# Editing a nanobody against a DUF3783 domain, one variant at a time

The target is a DUF3783 domain-containing protein from Eubacteriales: MREMVLYYNTVQNPNVAKLKGVLVRMGVRIKNITPEQVTQTVGYLAGIEGYPESEIPEVLPVIEEEMLVMRGFTSRRMDELLMNLRKAGVPKIALKAVVTESNCGWSFYHLYEEIREEHKKMSL

The starting design is a nanobody, numbered here straight along its chain: EVQLQASGGGFVQPGGSLRLSCAASGSTFSDYYMGWFRQAPGKEREFVSAISDTGGGRSYYADSVKGRFTISRDNSKNTVYLQMNSLRAEDTATYYCAPLLNFSSGLGPSYWGQGTQVTVSS

Backbone model:
Amino acid sequence: MREMVLYYNTVQNPNVAKLKGVLVRMGVRIKNITPEQVTQTVGYLAGIEGYPESEIPEVLPVIEEEMLVMRGFTSRRMDELLMNLRKAGVPKIALKAVVTESNCGWSFYHLYEEIREEHKKMSL
Amino acid sequence: EVQLQASGGGFVQPGGSLRLSCAASGSTFSDYYMGWFRQAPGKEREFVSAISDTGGGRSYYADSVKGRFTISRDNSKNTVYLQMNSLRAEDTATYYCAPLLNFSSGLGPSYWGQGTQVTVSS
């Protein structure tokens, strides 16, 4: 299983280039998630067999926060990624997740809602 | 690779106290939330408590343990703790610690480590 990151960000800044540089150096595939794709399933976006593309609704929900979702990482490689991002000066990304069996069928937007709410609870 | 060593379990009477420790290896401990989970025989593993990645961060508790358990961490020692007071028979379980990225419904951490047995008996 190849290592992949689903990356969502609508704001261009120098930290994006640093983050992508780390991913390229580590040999991690990058899937840039667009605002039109937020209603697709996590499994579809991650390229997992059995998750077909969904129809795009007329009204799309909006994600305004950076997200980093990891697929195919071992614990060691996840530790390495987080350490390399820190060393490169990339600020900690609040909304991070891994692709799991339980969340593959969720829309990317649903994943966003779940981790955002949990992050708010832990940050008070 | 992060390695986890949970300890501090044992036998205790109802109303007693225990302090669990979980030492982690690796330089990225401070990049993770840390959580405690427990599993009683024949039951699903359930969430107990979590603490954010910084020393000034927040803690969260399952309703069944609020007011009785206190989670803390020492990032300089790569260690998370669970102080368990006013223990009840229903707290009997194997307790596990795990690194977390978040609490999404993927509350299954990537590595569970070895658990420590807590037995509360009258």
């Amino acid at each position: 299983m190849r290592e992949m990151v689903l990356y969502y960000n609508t704001v261009q800044n120098p930290n994006v280039a640093k983050l992508k540089g780390v991913l390229v150096r580590m040999g991690v595939r990058i899937k840039n998630i667009t605002p039109e794709q937020v209603t697709q399933t996590v499994g579809y976006l991650a390229g997992i067999e059995g998750y077909p593309e969904s129809e795009i609704p007329e009204v799309l929900p909006v994600i305004e926060e950076e997200m980093l979702v990891m697929r195919g990482f071992t614990s060691r490689r996840m530790d390495e990624l987080l350490m390399n991002l820190r060393k490169a000066g990339v600020p900690k990304i609040a909304l991070k997740a891994v692709v799991t069996e339980s969340n593959c069928g969720w829309s990317f937007y649903h994943l966003y809602e779940e981790i955002r709410e949990e992050h708010k609870k832990m940050s008070l | 690779e992060v390695q986890l060593q949970a300890s501090g379990g044992g036998f205790v009477q109802p109303g007693g106290s225990l302090r669990l420790s979980c030492a982690a290896s690796g330089s990225t401990f401070s990049d993770y939330y840390m959580g405690w989970f427990r599993q009683a025989p024949g039951k699903e593993r359930e969430f107990v408590s979590a603490i954010s990645d910084t020393g000034g961060g927040r803690s969260y508790y399952a309703d069944s343990v609020k007011g009785r358990f206190t989670i803390s961490r020492d990032n300089s020692k790569n260690t998370v703790y669970l102080q368990m007071n006013s223990l009840r028979a229903e707290d009997t379980a194997t307790y596990y610690c795990a690194p977390l990225l978040n609490f999404s419904s993927g509350l299954g951490p990537s590595y569970w480590g070895q658990g420590t047995q807590v037995t509360v008996s009258s």

All structures and effects below were computed by a model that predicts complexes and judges their interfaces, and none has been confirmed by experiment.

1. The first variant carried Y32F, an edit in the binder's first binding loop, CDR1. The model could not place the starting design reliably, so there were no trustworthy contacts for Y32. The binder bearing Y32F was predicted to stick to the target about as well as the baseline, which stayed unchanged. In the new model, F32 packed against the target's L82, a greasy helix residue. Phenylalanine is tyrosine without the hydroxyl, so the aromatic ring was probably the more important part here.

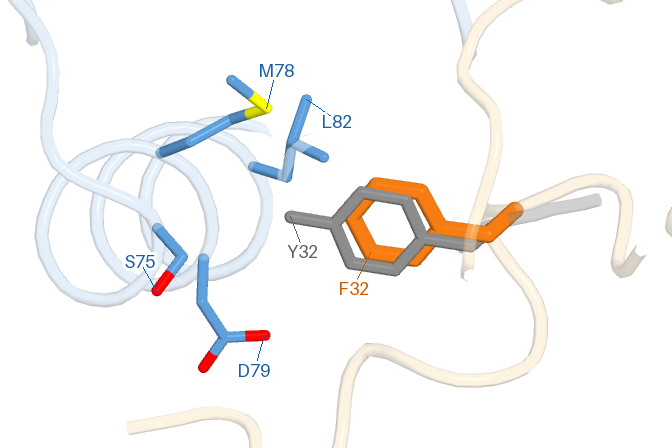
Y32F in the binder, old side chain gray and new one orange, near target residues S75, M78, D79 and L82 in blue. In every panel, a dashed line is a polar contact in that particular model; the text goes by what most predictions agree on, which may be fewer bonds.

2. The second variant carried L100F, in the long third loop, CDR3. L100 also had no reliable placement in the baseline. Predicted binding with L100F held at about the same level, and the starting design remained the baseline. F100 could not be placed with confidence either, so no contacts explain the result. Both side chains are hydrophobic, which may be why little changed.

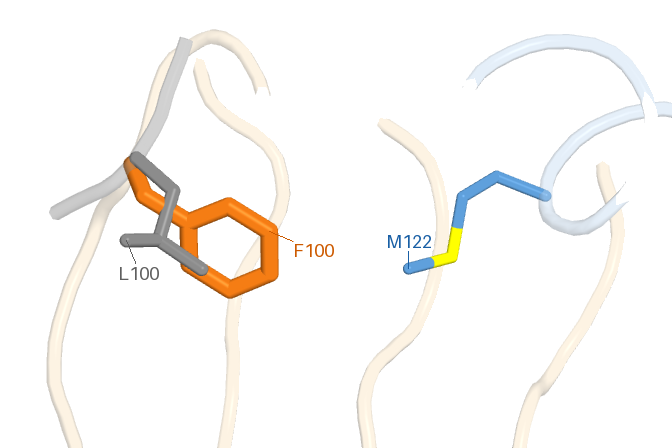
L100F in the binder, near target residue M122.

3. Y32R returned to the CDR1 position of the first variant, this time replacing the tyrosine with a long, positively charged side chain. The starting design was still the baseline, so the old contacts were still unknown. If Y32R is introduced into the binder, binding to the target is predicted to weaken. The baseline did not change. R32 had no dependable position, but arginine lacks the aromatic ring that Y32F had kept, and that loss is a plausible cause.

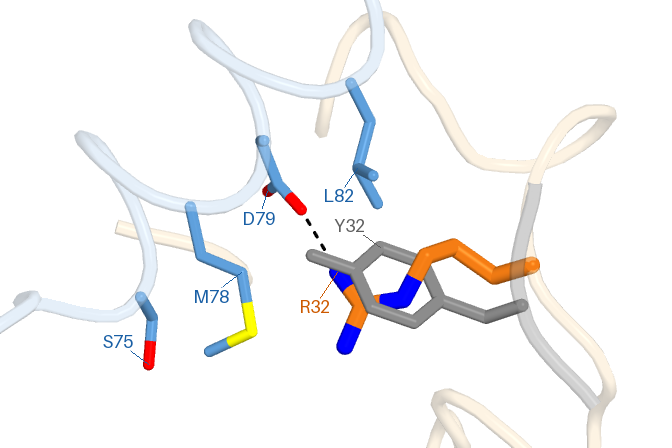
Y32R in the binder, near target residues S75, M78, D79 and L82.

4. L101D put a negative charge in CDR3 in place of a hydrophobic leucine, whose contacts in the baseline could not be modelled reliably. The binder bearing L101D was predicted to stick to the target worse than the baseline, so the leucine stayed. D101 was not placed confidently. The likely reason is that a charged side chain is a poor substitute for a greasy one at this position.

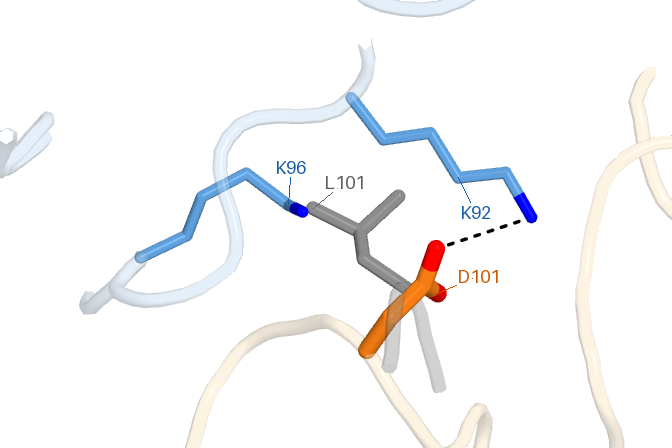
L101D, with the old binder laid onto the new pose, near target residues K92 and K96.

5. S110L went the other way in polarity, replacing a small polar serine near the end of CDR3 with a larger hydrophobic leucine. S110 had no trustworthy contacts beforehand. Predicted binding with S110L improved, and this variant became the new baseline. L110 itself showed no lasting contact with the target, so the contacts do not account for the gain.

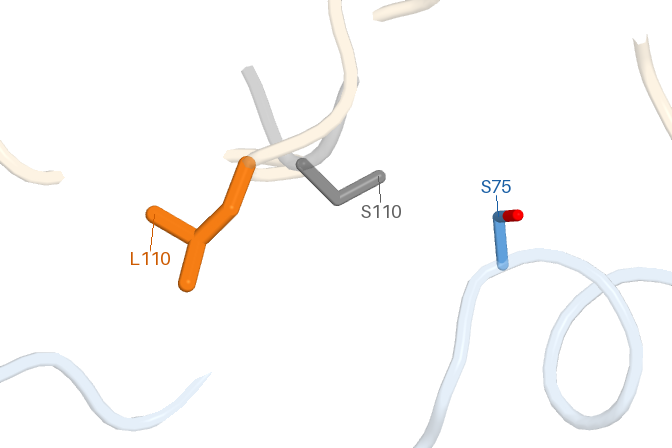
S110L in the binder, near target residue S75.

6. I51L was a subtle edit in the second loop, CDR2: the two side chains have the same atoms, branched differently. In the baseline, now carrying L110, I51 made only a marginal contact with the target's M122. If I51L is introduced into the binder, binding to the target is expected to weaken. The baseline kept I51. L51 could not be placed reliably. Since leucine is just as hydrophobic, side-chain shape is a likelier culprit than polarity.

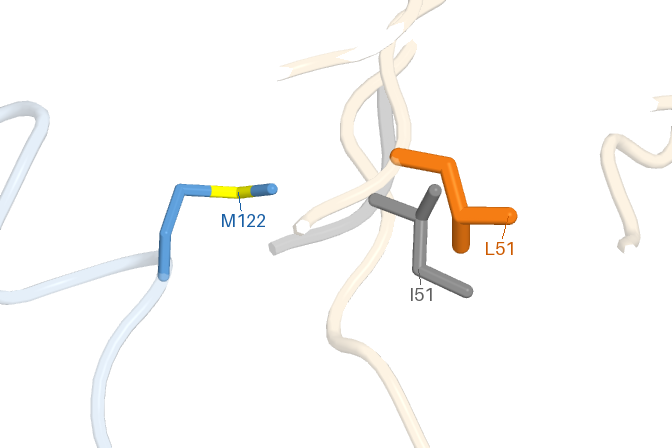
I51L in the binder, near target residue M122.

7. I51F tested a bulkier, aromatic side chain at the same CDR2 position, where I51 still just grazed M122. The binder bearing I51F was predicted to stick to the target far worse than the baseline, which again stayed put. F51 had no confident placement. The extra bulk may have been hard to accommodate, in keeping with the sensitivity to shape suggested by I51L.

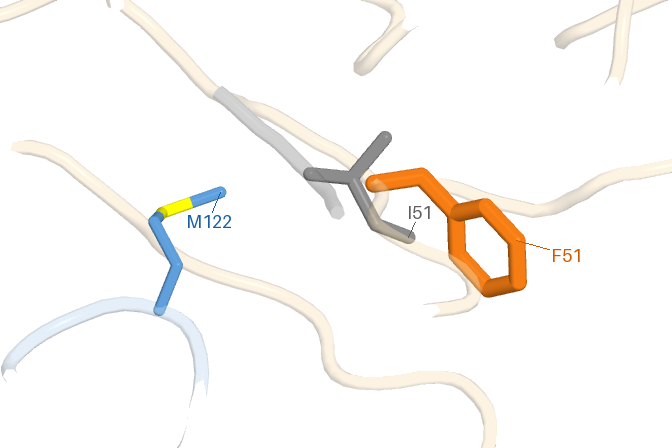
I51F in the binder, near target residue M122.

8. L101G removed nearly the whole side chain at CDR3 position 101. By now the baseline model showed L101 packing against the target's K96 and A97, on a strand. Predicted binding with L101G worsened, and L101 was retained. G101 had no reliable pose. Glycine has no side chain to pack with, so the loss of hydrophobic contact is the simplest explanation, and it fits the earlier result with aspartate.

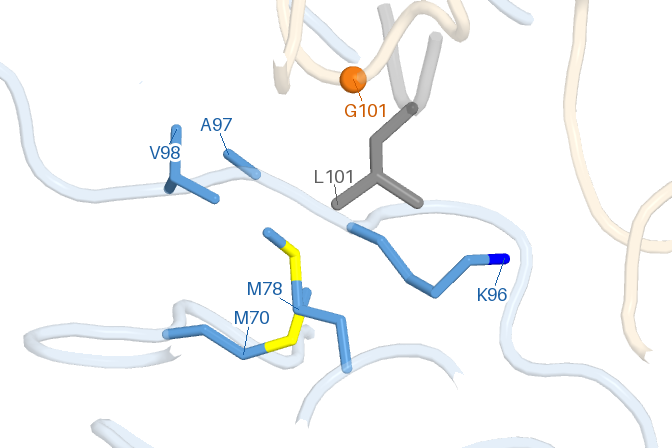
L101G in the binder, near target residues M70, M78, K96, A97 and V98.

9. S52D introduced a negative charge in CDR2, where S52 had made only a slight contact with M122. If S52D is introduced into the binder, binding to the target is predicted to improve. The edit was carried forward. D52 settled into no steady contact of its own. Elsewhere, the binder's Y32 gained a hydrogen bond to the backbone of the target's D79, the backbone of E1 also bonded to D79, and L101 added packing on M70. Against that, R58 lost a backbone pairing with M122, F103 lost a backbone hydrogen bond to E118, and L107 stopped packing on W106. This mixed exchange does not clearly explain the gain.

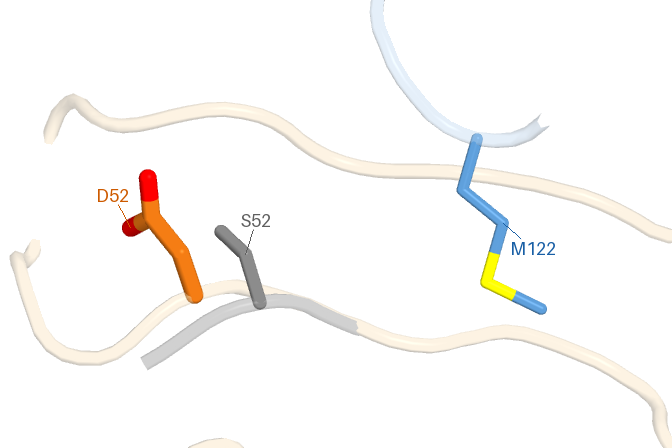
S52D in the binder, near target residue M122.

10. S105G trimmed a CDR3 serine down to glycine. S105 had only brushed against the target's E118. The binder bearing S105G was predicted to stick to the target better than the baseline, and it became the new one. The whole pose shifted. G105 now lay lightly against K121, M122 and L124, while R58 formed a salt bridge with E117 and S104 a hydrogen bond to E114. Contacts from E1 to S75 and D79, and from R58 to S123, were lost. Glycine makes a loop more flexible, which may have helped the binder to resettle.

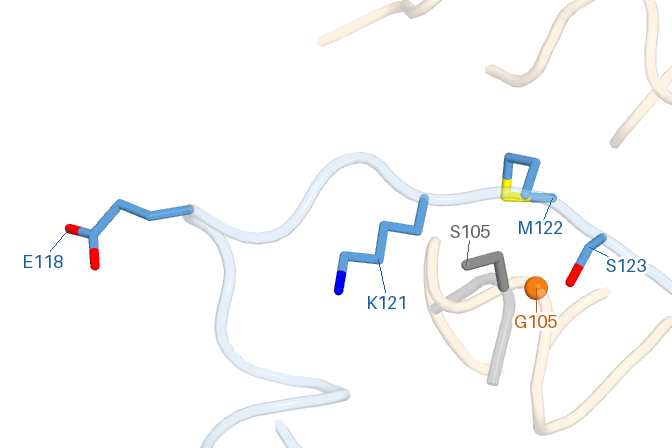
S105G in the binder, near target residues E118, K121, M122 and S123.

11. Y33T replaced a large aromatic residue in CDR1 with a small polar one. In the baseline, Y33 made a hydrogen bond to the target's E117. Predicted binding with Y33T worsened by a large margin, so Y33 stayed. T33 had no reliable placement. Threonine can still form hydrogen bonds, but it is much smaller and has no ring, so lost size is a reasonable suspect.

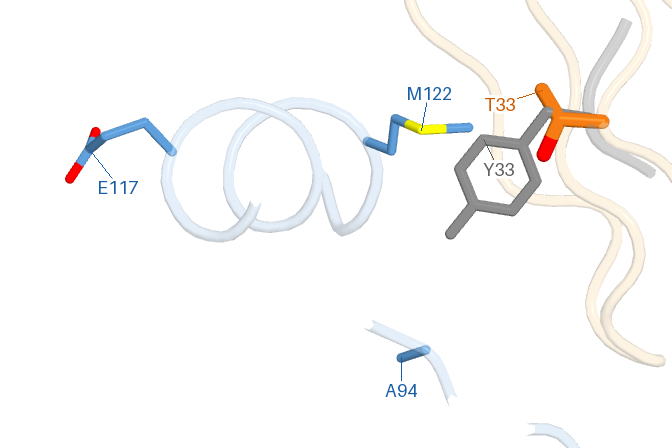
Y33T in the binder, near target residues A94, E117 and M122.

12. D31I exchanged an acidic CDR1 residue for a hydrophobic one. D31 packed on the target's L82 and formed a salt bridge with R86. If D31I is introduced into the binder, binding to the target is predicted to weaken greatly. The baseline kept D31. I31 still packed on L82 and R86, and T28 gained a hydrogen bond to D79, but backbone hydrogen bonds from S27 to R86 and from S30 to K92 disappeared, as did R58's packing on E117. Isoleucine carries no charge, so it could not replace the salt bridge, probably a major part of the loss.

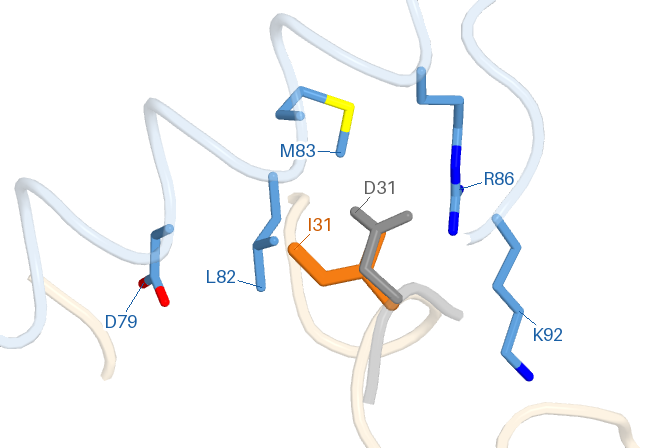
D31I in the binder, near target residues D79, L82, M83, R86 and K92.

13. R58Y replaced a positive charge in CDR2 with an aromatic ring. R58 had packed against E117 and paired with it in a salt bridge. The binder bearing R58Y was predicted to stick to the target far worse than the baseline, which was left as it was. The pose moved, and Y58 packed on M122 and S123 instead. F103 gained packing on M122 and D53 on K92, but S104 lost its contacts with E114 and I115. Tyrosine cannot supply arginine's charge, and the new packing apparently did not compensate.

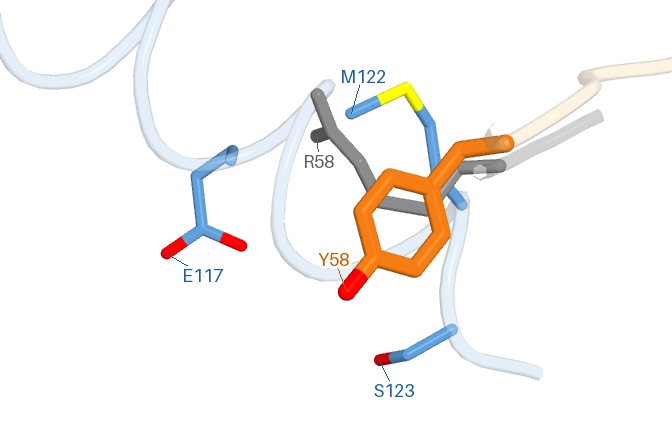
R58Y in the binder, near target residues E117, M122 and S123.

14. Y32I and L101S were made together, one in CDR1 and one in CDR3. Y32 had packed on D79 and L82 and hydrogen-bonded to D79, while L101 packed on M70, M78, K96 and A97. Predicted binding with Y32I and L101S worsened sharply, and neither edit was kept. Neither new residue could be placed confidently. The pair removed an aromatic ring and a greasy contact at once, so the damage cannot be divided between them.

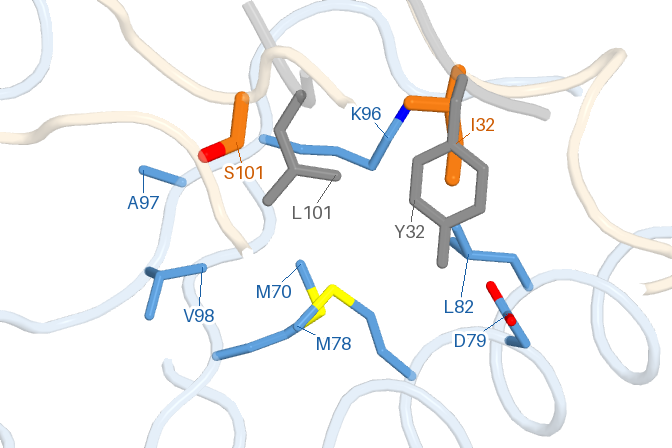
Y32I and L101S in the binder, near target residues M70, M78, D79, L82, K96, A97 and V98.

15. L101F and G105H were also paired, both in CDR3. L101 packed on M70, M78, K96 and A97, while G105 lay lightly against K121, M122 and L124. If L101F and G105H are introduced into the binder, binding to the target is predicted to improve. Both entered the new baseline. The pose shifted again: F101 kept M70, M78 and K96 and added L82, while H105 only skimmed W106. R58 gave up E117 for packing on M122 and S123, and T28 gained a hydrogen bond to D79. Phenylalanine's larger hydrophobic surface may have helped, but this variant alone cannot separate the two edits.

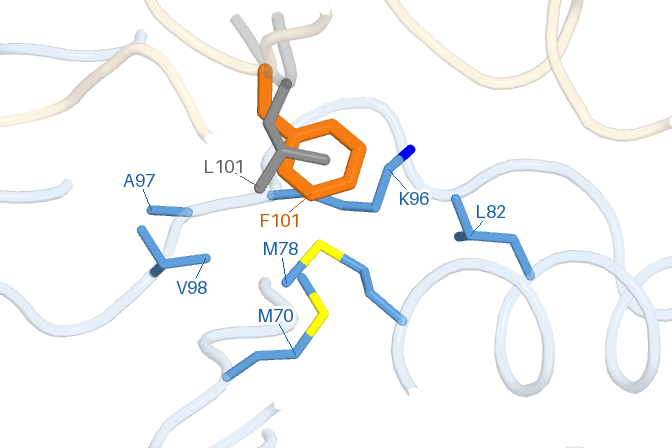
L101F in the binder, near target residues M70, M78, L82, K96, A97 and V98.

16. F101L restored leucine at position 101 while leaving H105 in place. F101 had been packing on M70, M78, L82 and K96. The binder bearing F101L was predicted to stick to the target far worse than the baseline, so F101 stayed. L101 returned to A97 but lost L82. Hydrogen bonds from T28 to D79 and from the S104 backbone to E118 also vanished, despite new packing by E1, D31 and N102. With H105 present, then, the larger aromatic side chain seems to matter.

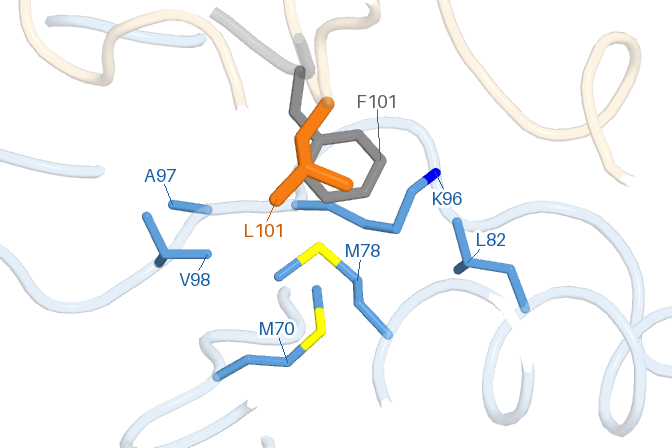
F101L in the binder, near target residues M70, M78, L82, K96, A97 and V98.

The overall best was therefore the variant from paragraph 15, which carries S52D, L101F, S105H and S110L relative to the start. It was predicted to bind far better than the starting design, and its interface was modelled with confidence: EVQLQASGGGFVQPGGSLRLSCAASGSTFSDYYMGWFRQAPGKEREFVSAIDDTGGGRSYYADSVKGRFTISRDNSKNTVYLQMNSLRAEDTATYYCAPLFNFSHGLGPLYWGQGTQVTVSS

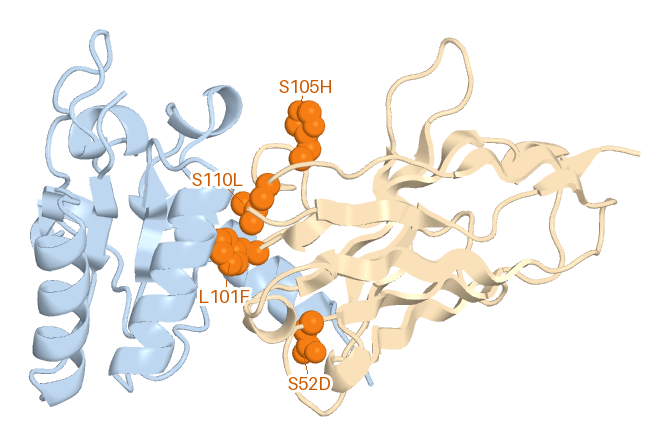
The whole complex, target pale blue and binder pale orange, with the side chains that differ from the start shown as orange spheres.

What does this target want from a binder? The predictions favor a hydrophobic side chain at position 101, set against M70, M78, L82 and K96. Phenylalanine did best alongside H105, while aspartate and glycine each weakened predicted binding. Position 110 also favors a greasy residue: in the best model, L110 packs on M78 and V98.

In CDR1, the predictions favor an acid at 31 to pair with R86, and an aromatic residue at 32, beside M78, D79 and L82. Arginine at 32 did worse; isoleucine was tried only alongside another edit. Y33 is worth keeping, though the best model shows no clear contact for it.

In CDR2, arginine is favored over tyrosine at 58, but its salt bridge with E117 is not essential, since the best model packs R58 on M122, S123 and L124 instead. I51 is best left alone, and aspartate at 52 is favored for reasons the contacts leave open. At 105, glycine beat serine, while histidine's own contribution was never isolated. Above all, the predictions advise against putting charge or empty space where 101 meets its greasy patch, or losing the acid that faces R86.